The starting design was a 117-residue nanobody that laid its CDR3 loop across several strands of a bacterial acetoacetate decarboxylase. All structures and binding outcomes described here were computed, and none came from an assay.

Target sequence: MSNHYEIQGQTVKLPVEVRDASSGTVMYRVDRQAACRIIPPEFEADESAPGQTQLCLVMVDYRDNDLGDYNEVGVVFFVRPKGQPEAEIGTYIHRLPVNQSFTQQAGLEIWGFPKTVEEIDFSVSENSATCVLTMGGEHALTLTLPRGGDAETAETPAVGYTLIEGSPHRIAFSRGGKQEGTHPGGDGVSLELGSHPMADELRSLGLPDLPPLLSSWSEHFFGTFGEVEKL

Starting nanobody: QLQLVESGGGLVQAGGSMRLSCAASGFTFGNNTGWHRQAPGKQRELVAKIEGGRTYYDDSVKGRFTISRDNTKNTVYLQMNSLKVEDTAVYYCAALRRHGTLYLFYWGQGTQVTVSS

This is the structural model for those sequences.
């Protein structure tokens, strides 16, 4: 297992450092069986209530990052490896459009992240942020989230799960941040779904009609993406 | 297994006081926890929260309700004073666990508070 990779003529060393970025997230409670049809069979969706799991939509503006300056949209579930109920819960990224080629190749080759190069328009106002995602020339979604918060969070480790060459792997990462907040419910959240198949997947989970559980904002987050361990 | 269990609800006369408790098992309360309530025919609403060491209250309960926690007992409390009939609802404890830039969001089963005139 190497701790460095050659990506488009550059050496990338682990851990990859994020030094400054903003993120907005919105979380929904969705039918677990519907989510299981999307999640690979190597993983099991977390059961946050009987028959239900959490779907998260993420939008990120990376400003100072070892992989460059870019925007990212994520469709994320919480999972454990199949048949391992005592395993640490972690994130599984189902879709991860980005607007930069270097990070697409790096993310895929290092961590097996399903990054695709797409059009993303990330704009920020005083009280909100809006992300417009276009995939393959088709509108996929427009997401608006409330901005703000005054909390500070120390860098703490977290776990992700991924498939690399069809095999489940565990990813170690860490995040901390400044000017962070949570906003219960759906006030200030707007989601418009377009015509792209990704939008159809989200409709199959009940979006945009389901009320959000909460949204969150981090003005200045930092952290690392670390090593990958085959399970 | 992650669980939140509320207790302390029941019947109380208007003007009275009541203390709700929420015990967590399978995890330790982090920086983000709160109480929500749902009155008959209404949407669930935030009543009080602790976020990053700061407290927040809905305007309808400010000065009457106090959220607190005891880390040694892994328990969150809602002290409710000067109760009004309008405070009648099922009260739910909620916990958020940070995971990267995301949050795991869990609710308890709820405890009924009924305020009689």
């Amino acid at each position: 297992m190497s701790n460095h990779y050659e990506i488009q003529g550059q050496t990338v060393k682990l851990p990859v450092e994020v030094r400054d970025a903003s993120s907005g997230t919105v979380m929904y409670r969705v039918d677990r069986q519907a989510a299981c049809r999307i999640i690979p069979p190597e993983f099991e969706a977390d059961e946050s209530a009987p028959g239900q799991t959490q779907l998260c939509l993420v939008m990120v503006d990376y400003r100072d990052n070892d992989l460059g300056d870019y925007n990212e949209v994520g469709v994320v579930f919480f999972v454990r490896p199949k048949g391992q109920p005592e395993a640490e819960i972690g994130t599984y990224i189902h879709r991860l459009p980005v607007n930069q080629s270097f990070t697409q190749q790096a993310g895929l080759e290092i961590w097996g992240f399903p990054k695709t190069v797409e059009e993303i328009d990330f704009s920020v106002s005083e009280n909100s942020a809006t992300c417009v995602l276009t995939m393959g020339g088709e509108h996929a979604l427009t997401l608006t989230l409330p901005r703000g918060g005054d909390a500070e969070t120390a860098e703490t480790p977290a776990v992700g799960y991924t498939l690399i060459e069809g095999s489940p792997h565990r990813i170690a990462f860490s995040r901390g941040g400044k000017q962070e907040g949570t906003h219960p419910g759906g006030d200030g959240v707007s989601l418009e779904l377009g015509s792209h198949p990704m939008a159809d997947e989200l409709r199959s989970l009940g979006l945009p009609d389901l009320p959000p559980l909460l949204s969150s904002w981090s003005e200045h987050f930092f952290g690392t993406f670390g090593e990958v361990e085959k399970l | 297994q992650l669980q939140l269990v509320e207790s302390g609800g029941g019947l109380v006369q208007a003007g009275g006081s009541m203390r709700l408790s929420c015990a967590a098992s399978g995890f330790t309360f982090g920086n983000n926890t709160g109480w929500h309530r749902q009155a008959p025919g209404k949407q669930r609403e935030l009543v009080a929260k602790i976020e990053g060491g700061r407290t927040y209250y809905d305007d309808s309960v400010k000065g009457r309700f106090t959220i607190s926690r005891d880390n040694t007992k892994n328990t969150v409390y809602l002290q409710m004073n000067s109760l009004k009939v309008e405070d009648t609802a099922v009260y739910y404890c909620a916990a958020l666990r940070r995971h990267g830039t995301l949050y795991l969001f869990y609710w308890g089963q709820g405890t009924q508070v009924t305020v009689s005139s």

Numbering runs sequentially along each chain, without an antibody scheme. Binder H99, L102 and L104 gathered around target F78, while binder L96, Y103 and F105 covered target L214. The loop's backbone hydrogen-bonded to target R29 and Q54, and CDR1 and CDR2 added polar contacts with target T182 and D150. Each variant was made from the best design so far, called the parent sequence.

The R98->H variant's predicted affinity for the target decreased. Histidine hydrogen-bonded to target T153 and R175 but gave up the salt bridge with target E180, suggesting that the charge pair was worth more than its replacements.

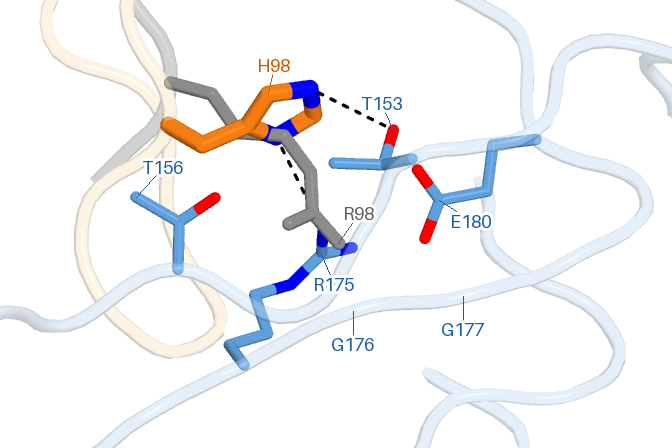
R98->H near target T153, R175 and E180, with the old side chain gray, the new one orange and target residues blue. Dashes in these pictures mark polar contacts in a single prediction; some don't hold up in repeat predictions, and the text doesn't count them.

With R54->A, computed affinity was about level with that of the parent sequence, and the edit was not kept. This CDR2 arginine had formed a salt bridge with target D150, whereas alanine made no lasting contact, so the bridge probably contributed little.

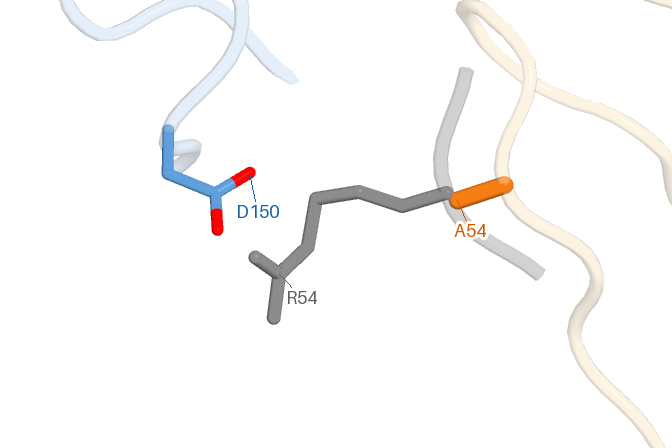
R54->A beside target D150.

Together, L102->M, L104->Y and Y106->H appeared inconsequential for predicted binding and were dropped. Methionine stayed against target C56, V58 and V76, and tyrosine against target F78 and I89. Histidine lost the hydrogen bond to target D46, though new packing by binder F105 and W107 may have compensated.

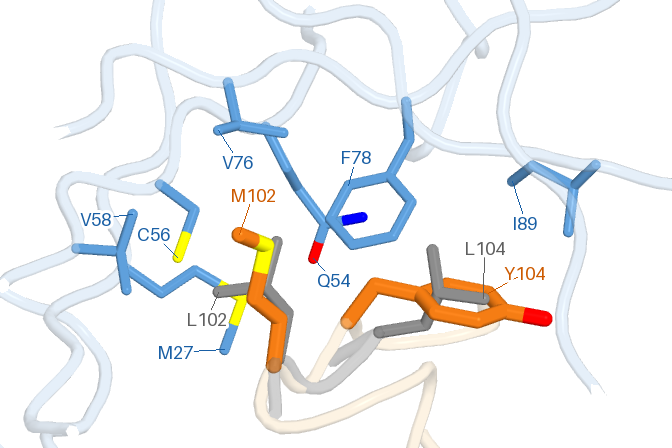
L102->M and L104->Y among target C56, V58, V76, F78 and I89.

The Y103->M variant's predicted affinity fell sharply. Tyrosine had rested against target T182, L214 and S216, with its backbone bonded to target Q54. The variant could not be placed reliably on the target, leaving no new contacts to explain the drop.

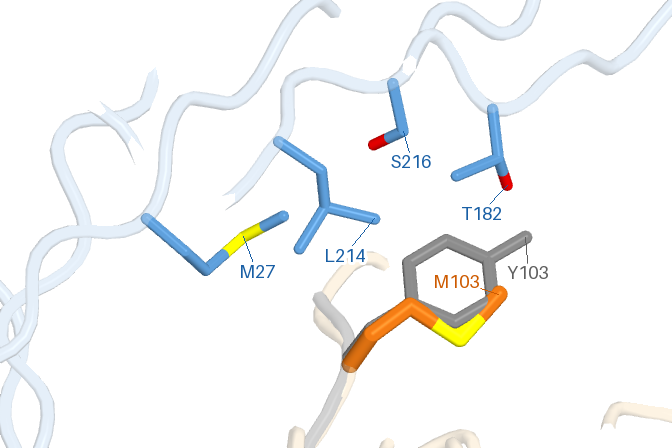
Y103->M with target M27, T182, L214 and S216.

Combining R54->S, T101->G and Y103->F raised computed affinity, and all three entered the parent sequence. Serine let go of target D150, and glycine only grazed the target where threonine had leaned on its S23, R175 and F221. Phenylalanine kept the backbone bond to target Q54 and reached target M27, a suitable partner for a nonpolar ring. Binder W107 also gained a backbone bond to target S48. No single edit could be given the credit.

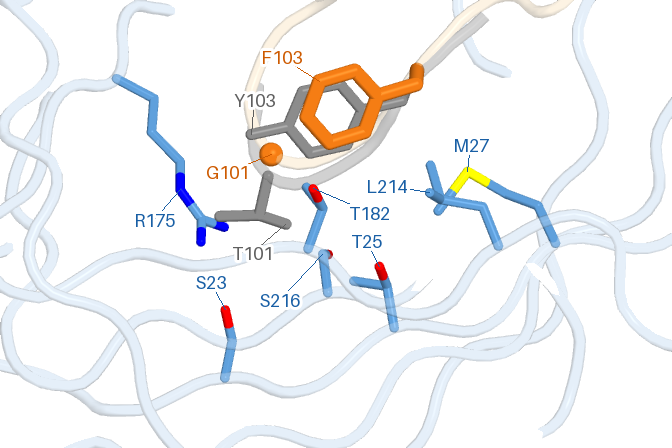
Y103->F and T101->G near target S23, M27, R175, T182 and L214.

F105->E appeared to make little difference to predicted binding, so the parent sequence stood. The ring's contact with target L213 disappeared, but the bonds to target R29 and Q54 survived, presumably because they used the binder's backbone.

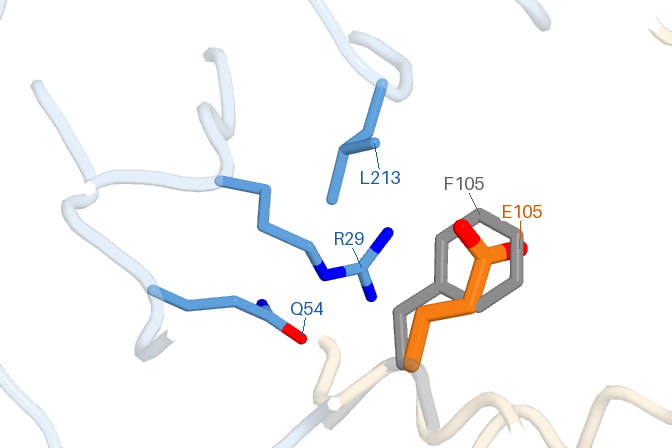
F105->E beside target R29, Q54 and L213.

The variant pairing L104->I with F105->E increased in predicted affinity and became the parent sequence. Isoleucine held target F78 but left target I89, and glutamate kept the backbone bond to target Q54. Since F105->E alone had been neutral, the gain pointed to isoleucine, by itself or with the glutamate. Its branched side chain may favor an extended backbone, but the contacts did not explain the improvement.

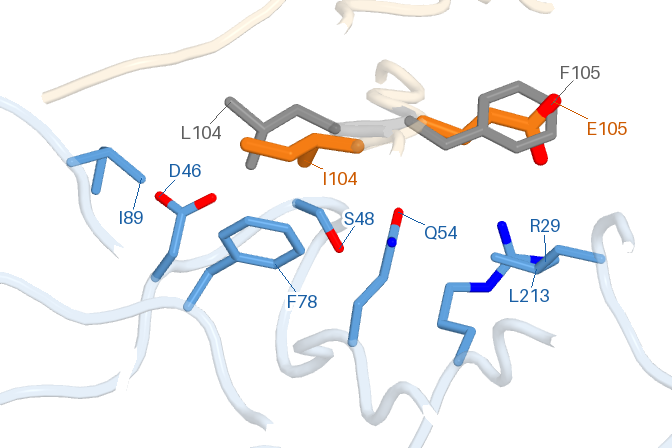
F105->E and L104->I with target R29, Q54, F78, I89 and L213.

With L102->Y, F103->L and Y106->K, computed affinity was lowered. Tyrosine still occupied the hydrophobic patch around target V76, but leucine lost the ring's contacts with target M27, T182 and S216. Lysine gave up the hydrogen bond to target D46 and brought a positive charge near target R80, a plausible source of repulsion.

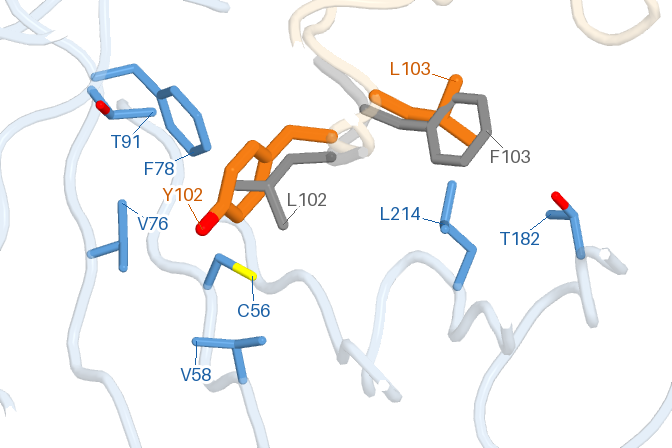
L102->Y and F103->L among target C56, V76, F78, T91 and L214.

The set G101->A, I104->T and Y106->R appeared detrimental to predicted binding. Alanine touched target R175, and threonine remained on target F78, though with less nonpolar surface to offer. Arginine formed a salt bridge with target D46 but lay close to the like-charged target R80. The cost could not be assigned to one edit.

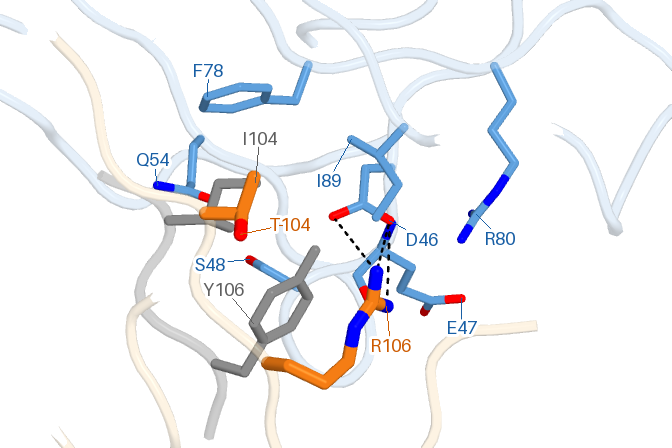
Y106->R and I104->T near target D46, S48, F78 and R80.

The I104->W variant's predicted affinity decreased steeply. Tryptophan reached target Q54 and I89 as well as F78, yet binder F103 lost its backbone bond to target Q54. The bulky ring probably displaced the loop, outweighing the extra contact.

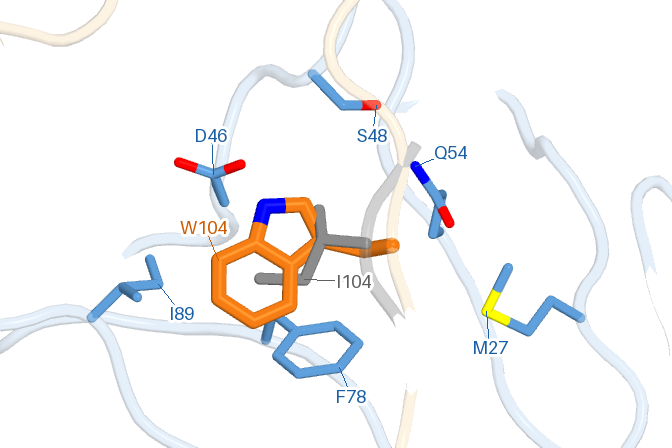
I104->W beside target Q54, F78 and I89.

L102->M with Y106->R left computed affinity roughly unchanged, and neither was kept. Methionine exchanged target T25 for V58 within the same patch. Arginine again sat near both target D46 and R80, where attraction and repulsion may have offset each other.

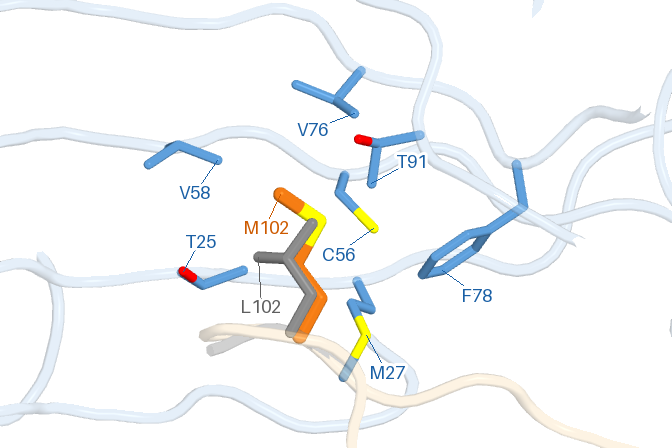
L102->M among target T25, C56, V58, V76 and F78.

G100->Y, G101->Y and L102->I together appeared highly detrimental to predicted binding, and no dependable bound arrangement emerged. Both glycines had only brushed the surface around target R175. Two large rings may have crowded it or disfavored the loop's shape, although the isoleucine could also have contributed.

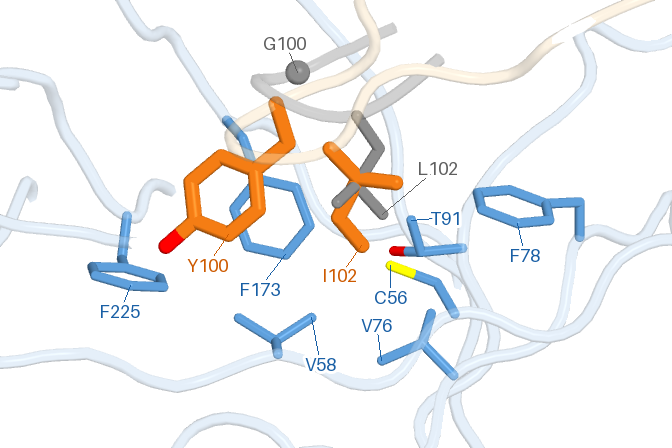
L102->I and G100->Y with target C56, V76, F78 and F173.

Predicted affinity of the L96->T, F103->V and Y106->M variant dropped greatly. In the parent sequence, the first two positions had shared target L214, and the tyrosine had bonded to target D46. The variant's placement was too uncertain to show which change mattered.

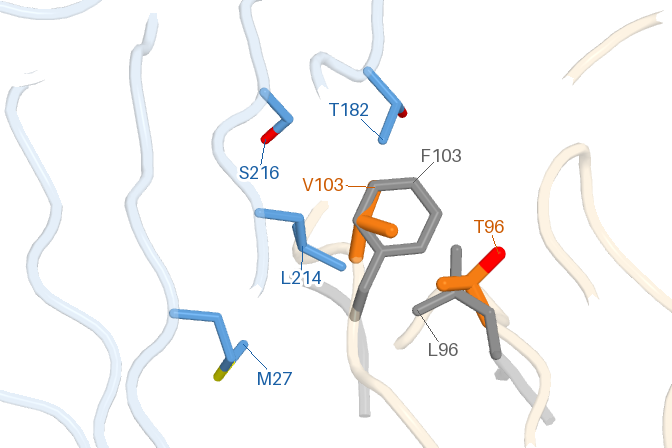
F103->V and L96->T near target M27, T182, L214 and S216.

With H99->V, G100->M and I104->L, computed affinity was much lower than for the parent sequence. Valine could not reproduce histidine's hydrogen bond to the backbone of target V159. Methionine found target T91 and leucine spread to target M27 and Q54, but binder F103 lost its backbone bond to that glutamine. Added packing seemed a poor exchange for these bonds.

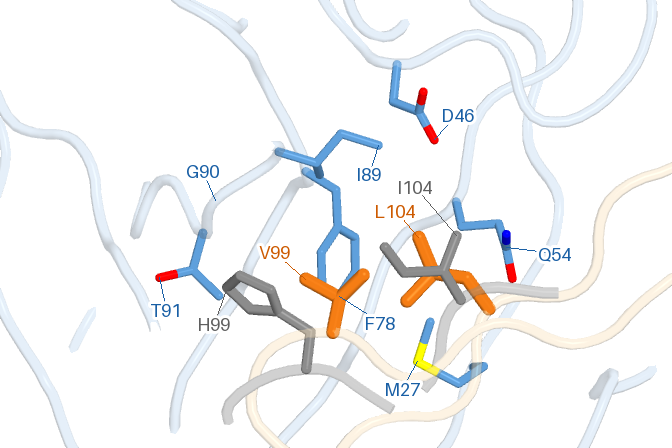
H99->V and I104->L among target M27, Q54, F78 and I89.

F103->Y appeared neutral for predicted binding and was not adopted. The restored tyrosine made the same contacts as phenylalanine, with target M27, Q54, T182, L214 and S216, suggesting that the hydroxyl mattered little here.

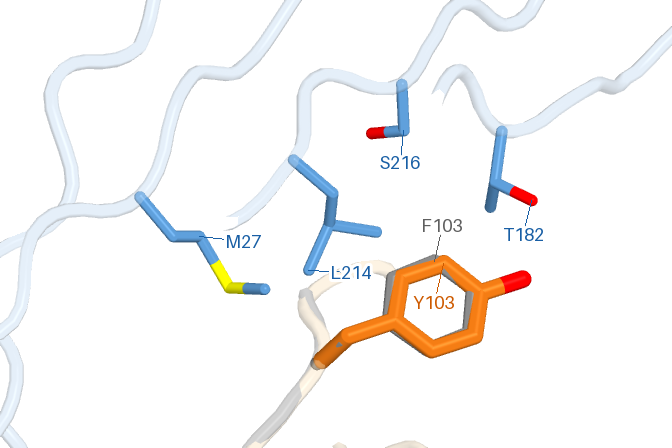
F103->Y beside target M27, T182, L214 and S216.

The F103->T variant's predicted affinity increased, and the edit was kept. Threonine retained only the contact with target L214 and the backbone bond to target Q54. Meanwhile, binder framework residue Q1 gained a backbone bond to target E47, and binder L2 moved from target I89 to E47 and A49. The smaller side chain may have let the nanobody settle differently, although size alone did not account for the mixed results at this position.

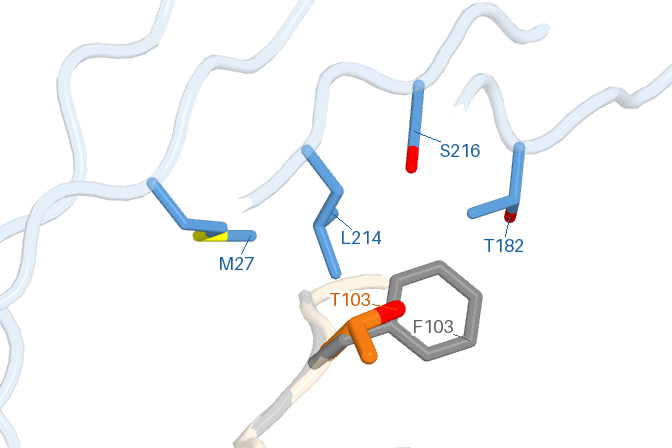
F103->T beside target M27, T182, L214 and S216.

That variant was the best design overall, with far better predicted binding than the start. It carried R54->S, T101->G, Y103->T, L104->I and F105->E.

Final nanobody: QLQLVESGGGLVQAGGSMRLSCAASGFTFGNNTGWHRQAPGKQRELVAKIEGGSTYYDDSVKGRFTISRDNTKNTVYLQMNSLKVEDTAVYYCAALRRHGGLTIEYWGQGTQVTVSS

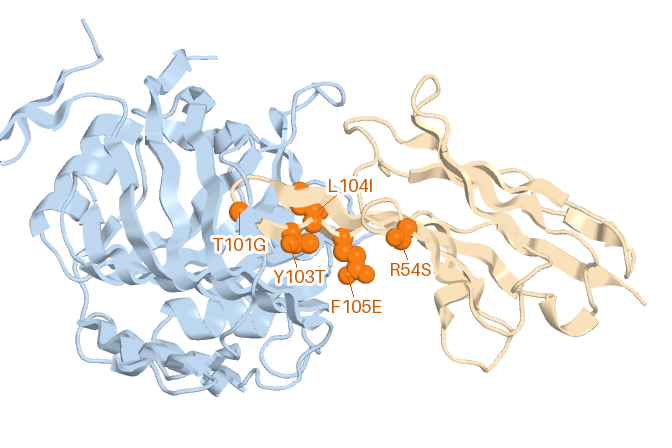
The final complex, with the target pale blue, the binder pale orange and side chains that differ from the start as orange spheres.

The predictions favored a binder whose CDR3 backbone stayed bonded to target Q54 at positions 103 and 105, with moderately sized hydrophobic side chains around target F78: leucine or possibly methionine at 102, and isoleucine at 104. Binder position 103 accepted phenylalanine or tyrosine but did best with threonine. Position 105 needed no ring, and its glutamate paired with target R29 in the final model. The favored design also had glycines at 100 and 101 and kept binder R98 paired with target E180, binder H99 bonded to target V159 and binder Y106 bonded to target D46, whereas the CDR2 salt bridge was dispensable.

The predictions argued against histidine at binder position 98, tryptophan at 104 and, at least in the starting loop, methionine at 103. With less certainty, because the edits came in groups, they also disfavored bulky residues at 100 and 101, valine at 99, and leucine or valine at 103. Overall, they favored preserving the loop's backbone hydrogen bonds over adding side-chain contact.